The surface this binder covers is largely basic. Lysines and arginines stand on helices and strands, with a tyrosine, a few small or greasy residues and one exposed acid among them. It belongs to phosphoribosylanthranilate isomerase from Bacilli, an enzyme of tryptophan biosynthesis. The binder is a nanobody, a single antibody domain that reaches its target mainly through three loops, CDR1, CDR2 and CDR3. The structures are computed models, and whether each change helps or hurts binding is likewise a computed prediction that no experiment has checked.

Target sequence: MLVKICGLMEPEDVRAAVAAKADYLGFVFAPSKRQVTLQHARQLAKLIPSEIKKVGVFVDAPLTEVLQLIKSVPLDLVQCHGNETNAYLNQIPIPVIKAFSMTNEFDSNSLTNCSATYLLIDKGSGGTGETFHWDDVTIPRHEQKRLFLAGGLTTEILQSANQYFHPFAVDVSSGVETNGKKDPQKIKAFIKKAKEVAINELSSSE

Starting nanobody, the first baseline: QVQLQESGGGLVQAGGSLRLSCAASGSTSNIKLMGWYRQAPGKQREFVAISFPRGTDYAGSVKGRFTISRDNAKNTVYLQMNSLEPEDTAVYYCNVVVGENEYWGQGTQVTVSA

A model of the two together, with the target as the first chain:
Amino acid sequence: MLVKICGLMEPEDVRAAVAAKADYLGFVFAPSKRQVTLQHARQLAKLIPSEIKKVGVFVDAPLTEVLQLIKSVPLDLVQCHGNETNAYLNQIPIPVIKAFSMTNEFDSNSLTNCSATYLLIDKGSGGTGETFHWDDVTIPRHEQKRLFLAGGLTTEILQSANQYFHPFAVDVSSGVETNGKKDPQKIKAFIKKAKEVAINELSSSE
Amino acid sequence: QVQLQESGGGLVQAGGSLRLSCAASGSTSNIKLMGWYRQAPGKQREFVAISFPRGTDYAGSVKGRFTISRDNAKNTVYLQMNSLEPEDTAVYYCNVVVGENEYWGQGTQVTVSA
Repeated sequence: MLVKICGLMEPEDVRAAVAAKADYLGFVFAPSKRQVTLQHARQLAKLIPSEIKKVGVFVDAPLTEVLQLIKSVPLDLVQCHGNETNAYLNQIPIPVIKAFSMTNEFDSNSLTNCSATYLLIDKGSGGTGETFHWDDVTIPRHEQKRLFLAGGLTTEILQSANQYFHPFAVDVSSGVETNGKKDPQKIKAFIKKAKEVAINELSSSE
Repeated sequence: QVQLQESGGGLVQAGGSLRLSCAASGSTSNIKLMGWYRQAPGKQREFVAISFPRGTDYAGSVKGRFTISRDNAKNTVYLQMNSLEPEDTAVYYCNVVVGENEYWGQGTQVTVSA
């Protein structure tokens, strides 16, 4: 499976992800404990070889801000993690990942109608007190081809996640942390395991 | 149903170029995506390149060397492979989604000699 490490803030953690050959590295520009500034992200980006893609994570950001950061970091992809519309997404000139929260109001037609290059499924905020359960969700097989699976992933559950969702890529943030900080050894182990998990056959067998 | 016809594989020396083609025929009125995967001997099938209506993306190992393109009038996807390396040796598979259905080509061999 392809692998994204998200919420990177420290050079040591970026170097660990690069050395382990992550496919995508995520920087959070939205308000959070993992938020980075433009200048911080530019310094981290100097550590990243061209074969590893830089993803900027935004939540309902002004388009002008997103366009500035695309050029200035630079970014290879934009992740939109808010309520961004197709009209907004269509104005972004590089590949877009649109995130969807897995709540009891989730509608698989929203995935099909999304104009983004990639889809991301994340654990919902739990605003109704519910937690994400994999068996409560069916993702159309053709949407799995562009799916980033997120939401509480750890090295231990990667085999099961692949068997259930057949994702294009896996995305991890807290699952590679110790005491709220990125852990270089967990980053390495996660990436190694993700690369070992077979891409399941994409045949017509049902 | 949809049939995929792949072509353009073969033997090439390192540093050389090849162009793969995959033509989709049959019930092709709603192509959602077209892409390329590859499988080297003793390895798992891996992503190479993908073309969506609104953009393209590449595996990091081929970025800058490979270019995916489409001819929508012919329902054909291309993979231009430049600066080929022995590590690019694999069977290359076309992958097409039409409506909600996924289709795979039978594969075309690419061999890059040192």

Residues are numbered sequentially along each chain, not by an antibody scheme. Each trial changes the current baseline, and a mutation is carried forward only if the prediction improves.

## Trial 1: Asn95Asp

Problem: Asn95 sits in the binder's CDR3 and hydrogen-bonds to Lys145, on a helix of the target. The mutation Asn95Asp swaps a neutral amide for a carboxylate of nearly the same size. Does a negative charge suit this spot?

Solution: The mutant comes out ahead in the prediction, and Asp95 joins the baseline. The hydrogen bond to Lys145 gives way to a salt bridge with the same lysine. Opposite charges attract, which may account for the gain.

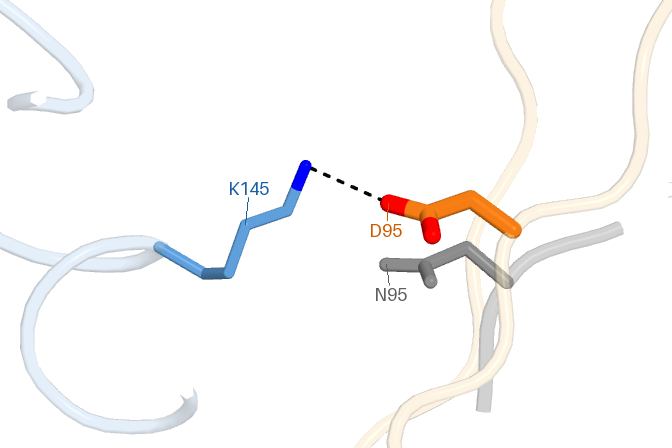
Asn95Asp in close-up, with the old side chain in gray, the new one in orange and the target's Lys145 in blue. Each close-up shows one of several predicted models, with close polar atoms joined by dashes; the description keeps to bonds found in a majority of the models.

## Trial 2: Tyr58Ser

Problem: Tyr58, in CDR2, hydrogen-bonds through its backbone to the target's Lys53. Its large aromatic side chain has no listed contact of its own. What happens when Tyr58Ser cuts that side chain down to a small hydroxyl group?

Solution: By the model, the mutant is far more likely to bind, and Ser58 is carried forward. The backbone hydrogen bond to Lys53 survives. Nearby, binder Tyr37 now packs against Lys145 and Gln44 hydrogen-bonds to the backbone of Ile199, while Phe47 leaves Leu2, Phe52 leaves Tyr118 and Glu100 leaves Pro140. A likely reading is that the ring was bulk this spot did not need.

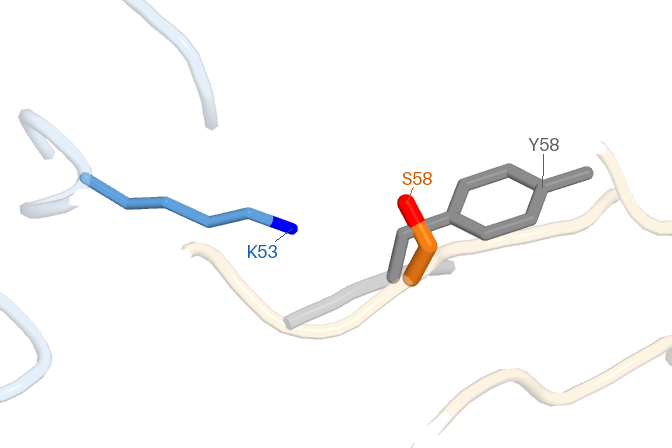
Tyr58Ser in close-up, with the target's Lys53.

## Trial 3: Asp57Glu and Ala59Arg

Problem: Asp57, in CDR2, has a salt bridge with the target's Lys53, a hydrogen bond to Tyr118, and packing against Pro95 and Tyr118. Ala59, close by, only just reaches Lys53. Asp57Glu keeps the charge on a longer side chain, and Ala59Arg adds a large positive one. Can the site take both?

Solution: The pair is predicted to be strongly deleterious, so the baseline stays. The model cannot place this variant with confidence, which leaves no new contacts to read. Arg59 would bring positive charge towards Lys53, a plausible source of repulsion, but the trial cannot separate the two mutations.

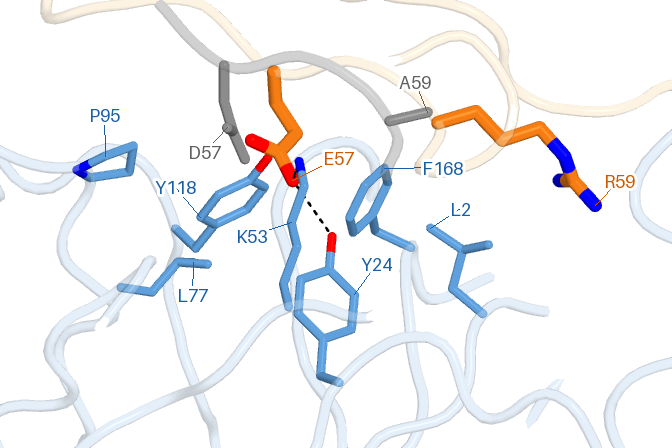
Asp57Glu and Ala59Arg in close-up, with the target's Leu2, Tyr24, Lys53, Leu77, Pro95, Tyr118 and Phe168.

## Trial 4: Gly55Ala

Problem: Gly55 lies in CDR2 and has no steady contact with the target. Gly55Ala adds a single methyl group. Is there anything for it to gain?

Solution: The mutation is predicted to be neutral, and Gly55 stays. Ala55 does pack against the target's Thr117. Elsewhere binder Arg45 meets Leu202 and Phe47 meets Leu2, while Tyr37 no longer packs against Lys145. A methyl group is small, so a small effect is unsurprising.

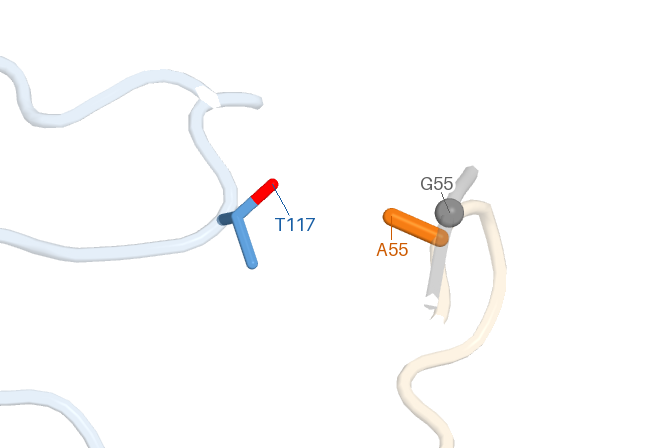
Gly55Ala in close-up, with the target's Thr117.

## Trial 5: Phe52Met and Asp57Tyr

Problem: Two CDR2 residues change together. Phe52 packs against the target's Thr117 and Arg146; Asp57 holds the salt bridge with Lys53 and the contacts with Pro95 and Tyr118. Phe52Met trades a ring for a flexible chain, and Asp57Tyr trades a charge for a ring. Can new bulk replace what is removed?

Solution: The double mutant falls far behind in the prediction and is dropped. No reliable placement comes out of the model, so its contacts are unknown. Tyrosine cannot supply the negative charge that pairs with Lys53, which may be part of the cause, though Phe52Met changes at the same time.

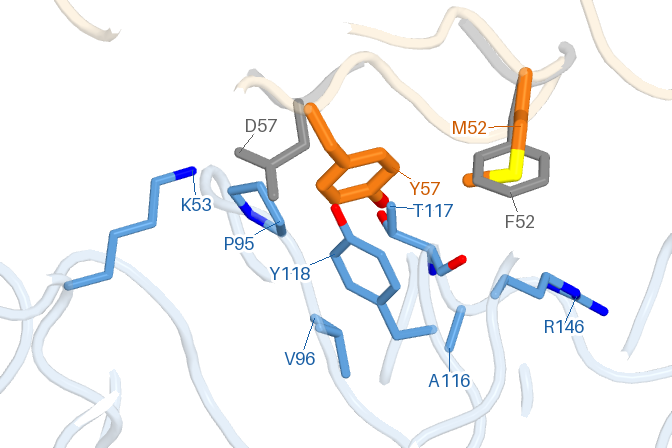
Phe52Met and Asp57Tyr laid onto the earlier design's pose, with the target's Lys53, Pro95, Val96, Ala116, Thr117, Tyr118 and Arg146.

## Trial 6: Ser58Phe

Problem: Ser58 in CDR2 keeps its backbone hydrogen bond to the target's Lys53. Ser58Phe puts an aromatic ring back here, this time without tyrosine's hydroxyl. Does a purely greasy ring do better than serine?

Solution: The model rates the mutant less likely to bind, and Ser58 remains. The backbone hydrogen bond is unchanged, and the ring adds no listed contact. Arg54 gains a hydrogen bond to the backbone of Ser115, while Gln44 loses the one to the backbone of Ile199. Unrewarded bulk is again the simplest inference.

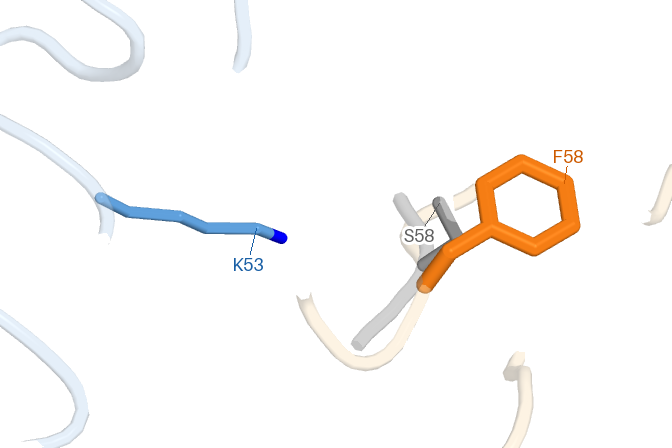
Ser58Phe in close-up, with the target's Lys53.

## Trial 7: Leu33Trp and Asp57Val

Problem: Leu33, in CDR1, packs against His142 on a target helix, and Asp57 makes its usual contacts with Lys53, Pro95 and Tyr118. Leu33Trp enlarges the first side chain; Asp57Val makes the second greasy and uncharged. Does added surface in CDR1 offset the lost charge in CDR2?

Solution: The pair is predicted to be highly deleterious, and neither mutation is kept. The modelled position is too uncertain to yield contacts. Valine cannot form a salt bridge with Lys53, a likely handicap, but the share due to Trp33 is unknown.

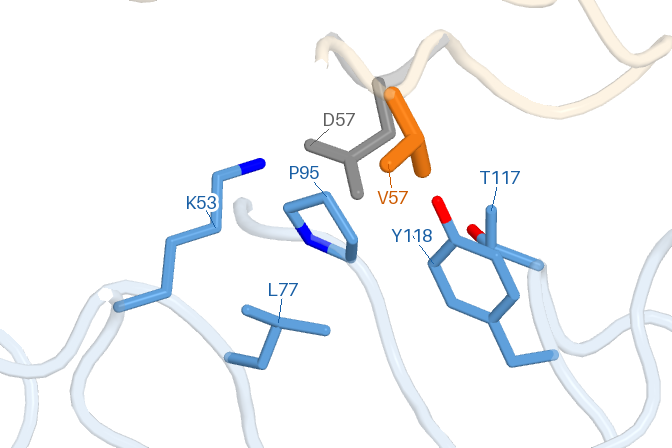
Asp57Val laid onto the earlier design's pose, with the target's Lys53, Leu77, Pro95, Thr117 and Tyr118.

## Trial 8: Ser58Tyr and Glu102Asp

Problem: Ser58Tyr restores the starting residue in CDR2, where serine now has a backbone hydrogen bond to Lys53. In CDR3, Glu102 forms salt bridges with the target's Arg141 and Lys145 and packs against Lys145; Glu102Asp shortens it but keeps the charge. How does the pair fare?

Solution: It is far less likely to bind, by the model, so the baseline holds. Yet Tyr58 keeps the backbone hydrogen bond, and Asp102 keeps both salt bridges and packs against Arg141. Phe47 meets Leu2, Val97 meets Lys145 and Glu100 meets Pro140, while Tyr37 loses its packing on Lys145 and Gln44 its hydrogen bond to Ile199. These contacts do not explain so large a drop. The bulk of Tyr58 is a candidate, unproven here.

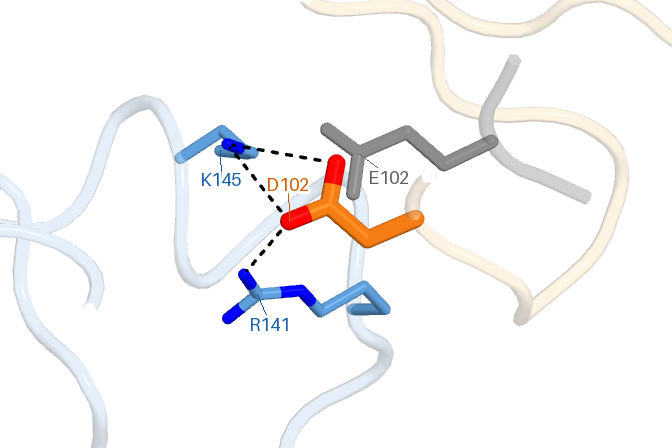
Glu102Asp in close-up, with the target's Arg141 and Lys145.

## Trial 9: Leu33Ile and Pro53Ser

Problem: Leu33 packs against His142 from CDR1. Pro53, in CDR2, has no steady contact with the target. Leu33Ile only moves a branch in a greasy side chain, while Pro53Ser replaces a rigid residue with a small polar one. Can such modest mutations matter?

Solution: The double mutant comes out far ahead in the prediction, and both mutations enter the baseline. Ile33 packs against His142 and Lys145; Ser53 still has no steady contact. Gln44 now packs on Ala198, Phe47 on Leu2 and Ile50 on Tyr118. In exchange, Tyr37 loses its packing on Lys145, Gln44 its hydrogen bond to Ile199, and Phe52 its contact with Thr117. Wider greasy contact may help, but the credit cannot be divided between the two mutations.

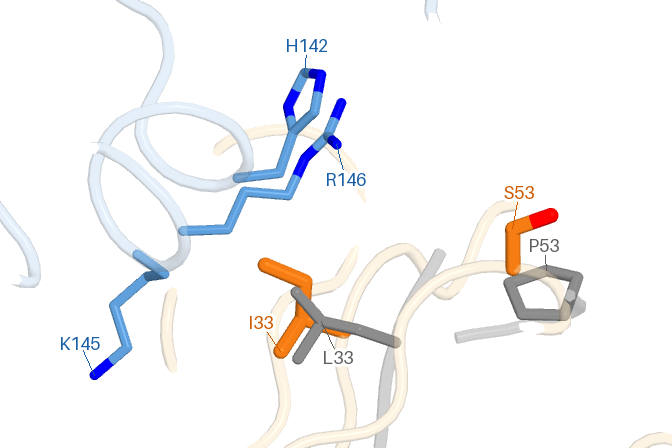
Leu33Ile and Pro53Ser in close-up, with the target's His142, Lys145 and Arg146.

## Trial 10: Ile33Tyr and Glu102Trp

Problem: Ile33 packs against the target's His142 and Lys145, and Glu102 packs against Arg141 and Lys145 while forming salt bridges with both. Ile33Tyr and Glu102Trp install two large aromatic residues. Do rings make up for the lost acid?

Solution: The pair is predicted to be severely deleterious and is set aside. Tyr33 actually gains contacts, packing against His142, Lys145 and Arg146 and hydrogen-bonding to Glu143 and Arg146. Trp102 packs only on Lys145, and both salt bridges vanish. Tyr37 also loses its hydrogen bond to Lys145. Losing a negative charge beside two basic residues is a plausible cause, though Tyr33 may contribute.

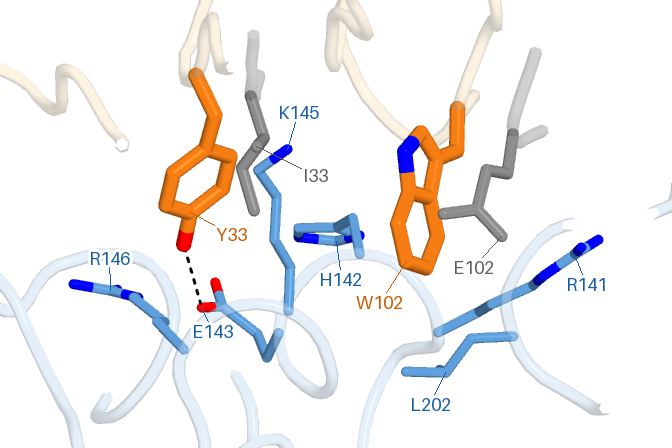
Ile33Tyr and Glu102Trp in close-up, with the target's Arg141, His142, Glu143, Lys145, Arg146 and Leu202.

## Trial 11: Asp95Asn

Problem: Asp95 in CDR3 has a salt bridge with Lys145. Asp95Asn returns the starting residue, now in a changed baseline. Is the charge still worth having?

Solution: The prediction calls this neutral, and Asp95 stays. Asn95 makes a hydrogen bond to Lys145 in place of the salt bridge. Both side chains are polar and can pair with a lysine, so any advantage of the charge seems to depend on the rest of the binder.

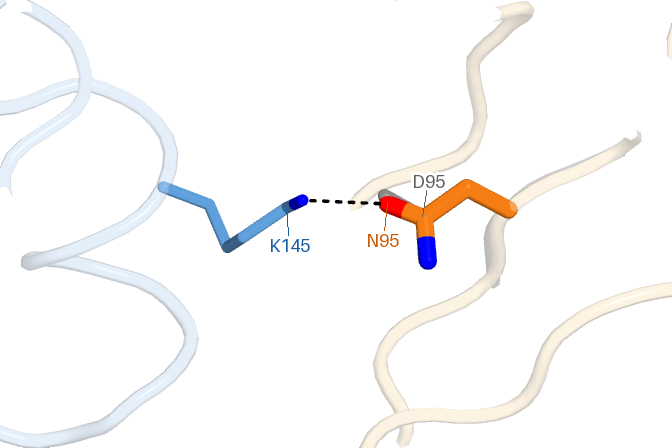
Asp95Asn in close-up, with the target's Lys145.

## Trial 12: Glu102Asp

Problem: Glu102 has salt bridges with, and packs against, Arg141 and Lys145. Glu102Asp is now tried alone. Does the shorter acid suffice?

Solution: There is no clear change in the prediction, and Glu102 is retained. Asp102 keeps both salt bridges but loses the packing. Val97 gains packing on Lys145, while Ile33 loses its own there and Tyr37 its hydrogen bond. The shared negative charge probably matters more than the length. This also makes Tyr58 the likelier culprit in trial 8, although the baseline has changed since.

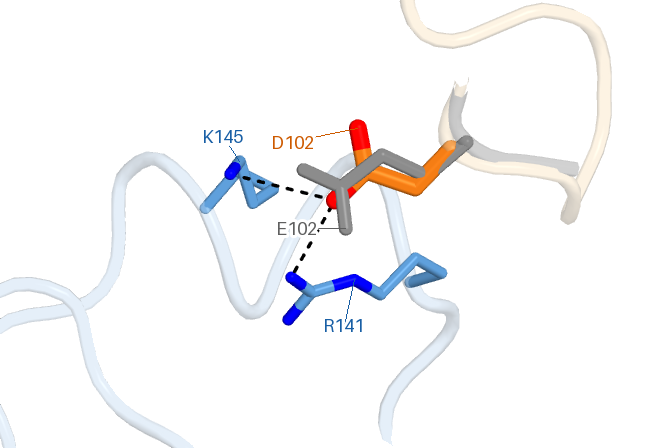
Glu102Asp in close-up, with the target's Arg141 and Lys145.

## Trial 13: Ile50Pro

Problem: Ile50, at the start of CDR2, packs against Tyr118 on a target strand. Ile50Pro keeps a greasy side chain but ties it into a ring with the backbone. Will the loop accept that?

Solution: The mutant is far less likely to bind, by the model, and Ile50 stays. The predicted complex is too unsure for contacts to be read. Proline's rigidity may disturb the loop, which is an inference rather than something the model shows.

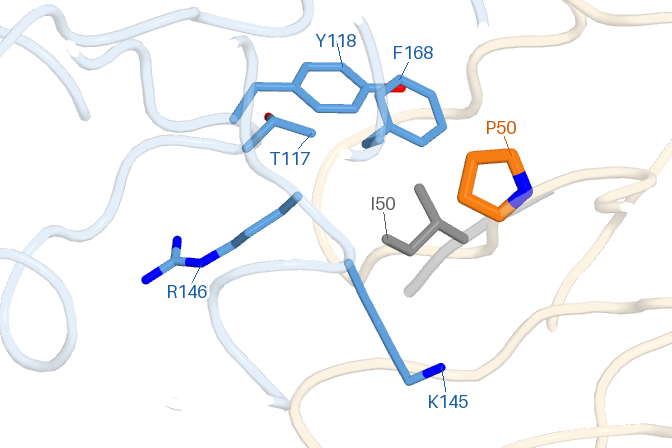
Ile50Pro in close-up, with the target's Thr117, Tyr118, Lys145, Arg146 and Phe168.

## Trial 14: Phe52Met

Problem: Phe52 in CDR2 packs against the target's Arg146. Phe52Met, tried alone, keeps a greasy side chain but removes the ring. Is the aromatic character needed?

Solution: The mutant comes out behind in the prediction, so Phe52 is kept. Met52 packs against both Thr117 and Arg146, so the contacts alone do not explain the loss. An aromatic ring can sit favorably against a positive charge, and losing that is one possible reason.

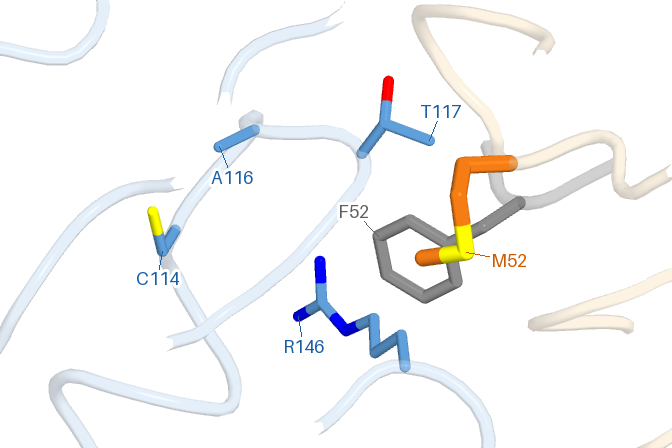
Phe52Met in close-up, with the target's Cys114, Ala116, Thr117 and Arg146.

## Trial 15: Lys32Thr and Ser58Trp

Problem: Lys32, in CDR1, packs against the target's His142, and Ser58 has its backbone hydrogen bond to Lys53. Lys32Thr shortens one side chain; Ser58Trp greatly enlarges the other. Does the exchange pay?

Solution: The pair is predicted to be very deleterious, and the baseline is unchanged. Thr32 scarcely reaches His142, while Trp58 retains the backbone hydrogen bond. Phe52 gains Thr117 and Tyr118, but Ile50 loses Tyr118 and Asp57 loses Pro95. Tryptophan's bulk is a plausible cause, though not isolated from Lys32Thr.

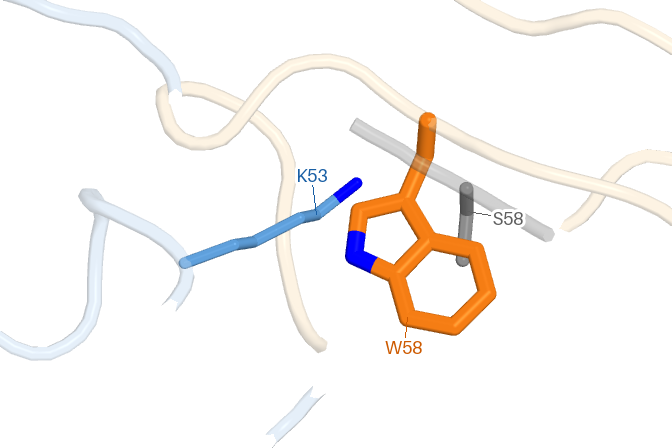
Ser58Trp in close-up, with the target's Lys53.

## Trial 16: Ser58Arg

Problem: Ser58 still hydrogen-bonds to Lys53 through its backbone. Ser58Arg offers a long, positively charged side chain. Can it find a partner?

Solution: The mutant falls far behind in the prediction, and Ser58 stays. The backbone hydrogen bond persists, but the arginine side chain gains no listed contact. Phe52 packs on Thr117, whereas Gln44 loses Ala198, Ile50 loses Tyr118 and Lys63 loses its hydrogen bond to the backbone of Ser50. Large size and a positive charge near Lys53 both look unfavorable.

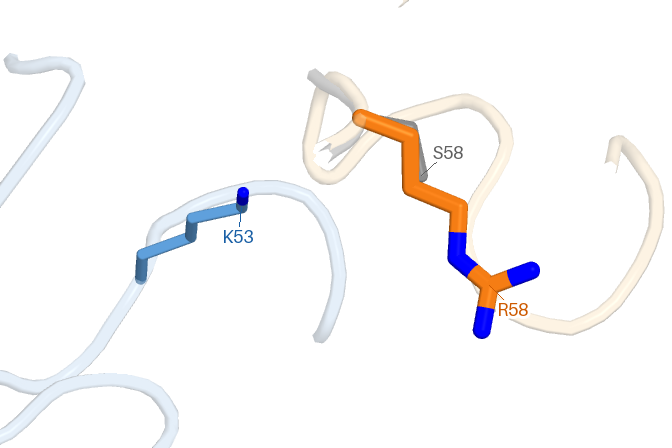
Ser58Arg in close-up, with the target's Lys53.

## Trial 17: Lys32Gln

Problem: Lys32 in CDR1 packs against His142. Lys32Gln removes the charge but keeps a fairly long polar side chain. Is the charge important?

Solution: The mutation is predicted to be neutral, and Lys32 remains. Gln32 packs against His142 and hydrogen-bonds to it, and Val97 gains Arg141, but Glu100 loses its hydrogen bond to His142. Gains and losses may roughly cancel.

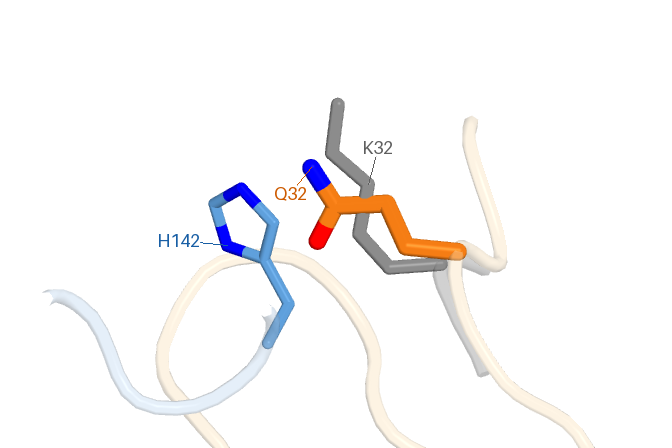
Lys32Gln in close-up, with the target's His142.

## The overall best

The best design is the one reached in trial 9. It carries Asn95Asp, Tyr58Ser, Leu33Ile and Pro53Ser, and is predicted to be far more likely to bind than the starting nanobody.

Final sequence: QVQLQESGGGLVQAGGSLRLSCAASGSTSNIKIMGWYRQAPGKQREFVAISFSRGTDSAGSVKGRFTISRDNAKNTVYLQMNSLEPEDTAVYYCDVVVGENEYWGQGTQVTVSA

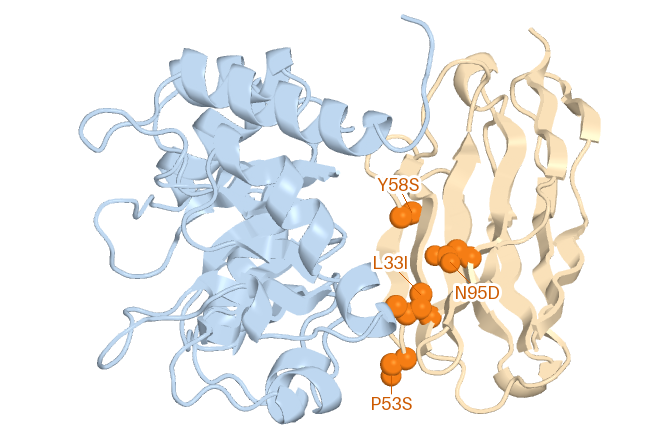
The whole final complex, with the target in pale blue, the binder in pale orange and the side chains that differ from the start as orange spheres.

## What this target wants from a binder

The predictions favor acids facing the target's basic residues. Asp57 meets Lys53 and Tyr118, and Glu, Tyr and Val there all accompany large losses, though always alongside a second mutation. At position 102, Glu and Asp serve equally well beside Arg141 and Lys145; Trp fails, but only in a pair. At position 95, Asp or Asn can pair with Lys145, and the benefit of Asp varies with the baseline.

Position 58 calls for a small side chain. Serine beats Tyr, Phe and Arg in single mutations, and the pair containing Trp also does badly. The backbone hydrogen bond to Lys53 survives every time, so it cannot explain the differences.

Greasy contacts matter too. Phe52 is favored over Met near Arg146, and Ile50 over Pro near Tyr118. Ile33 is favored beside His142 and Lys145, but it arrived with Ser53, and the larger Trp and Tyr were tried only in failing pairs. Positions 32 and 55 look tolerant: Lys or Gln, and Gly or Ala, are predicted to be equivalent.

What to avoid, then, is bulk or positive charge at 58, loss of the acid at 57 or 102, and proline at 50.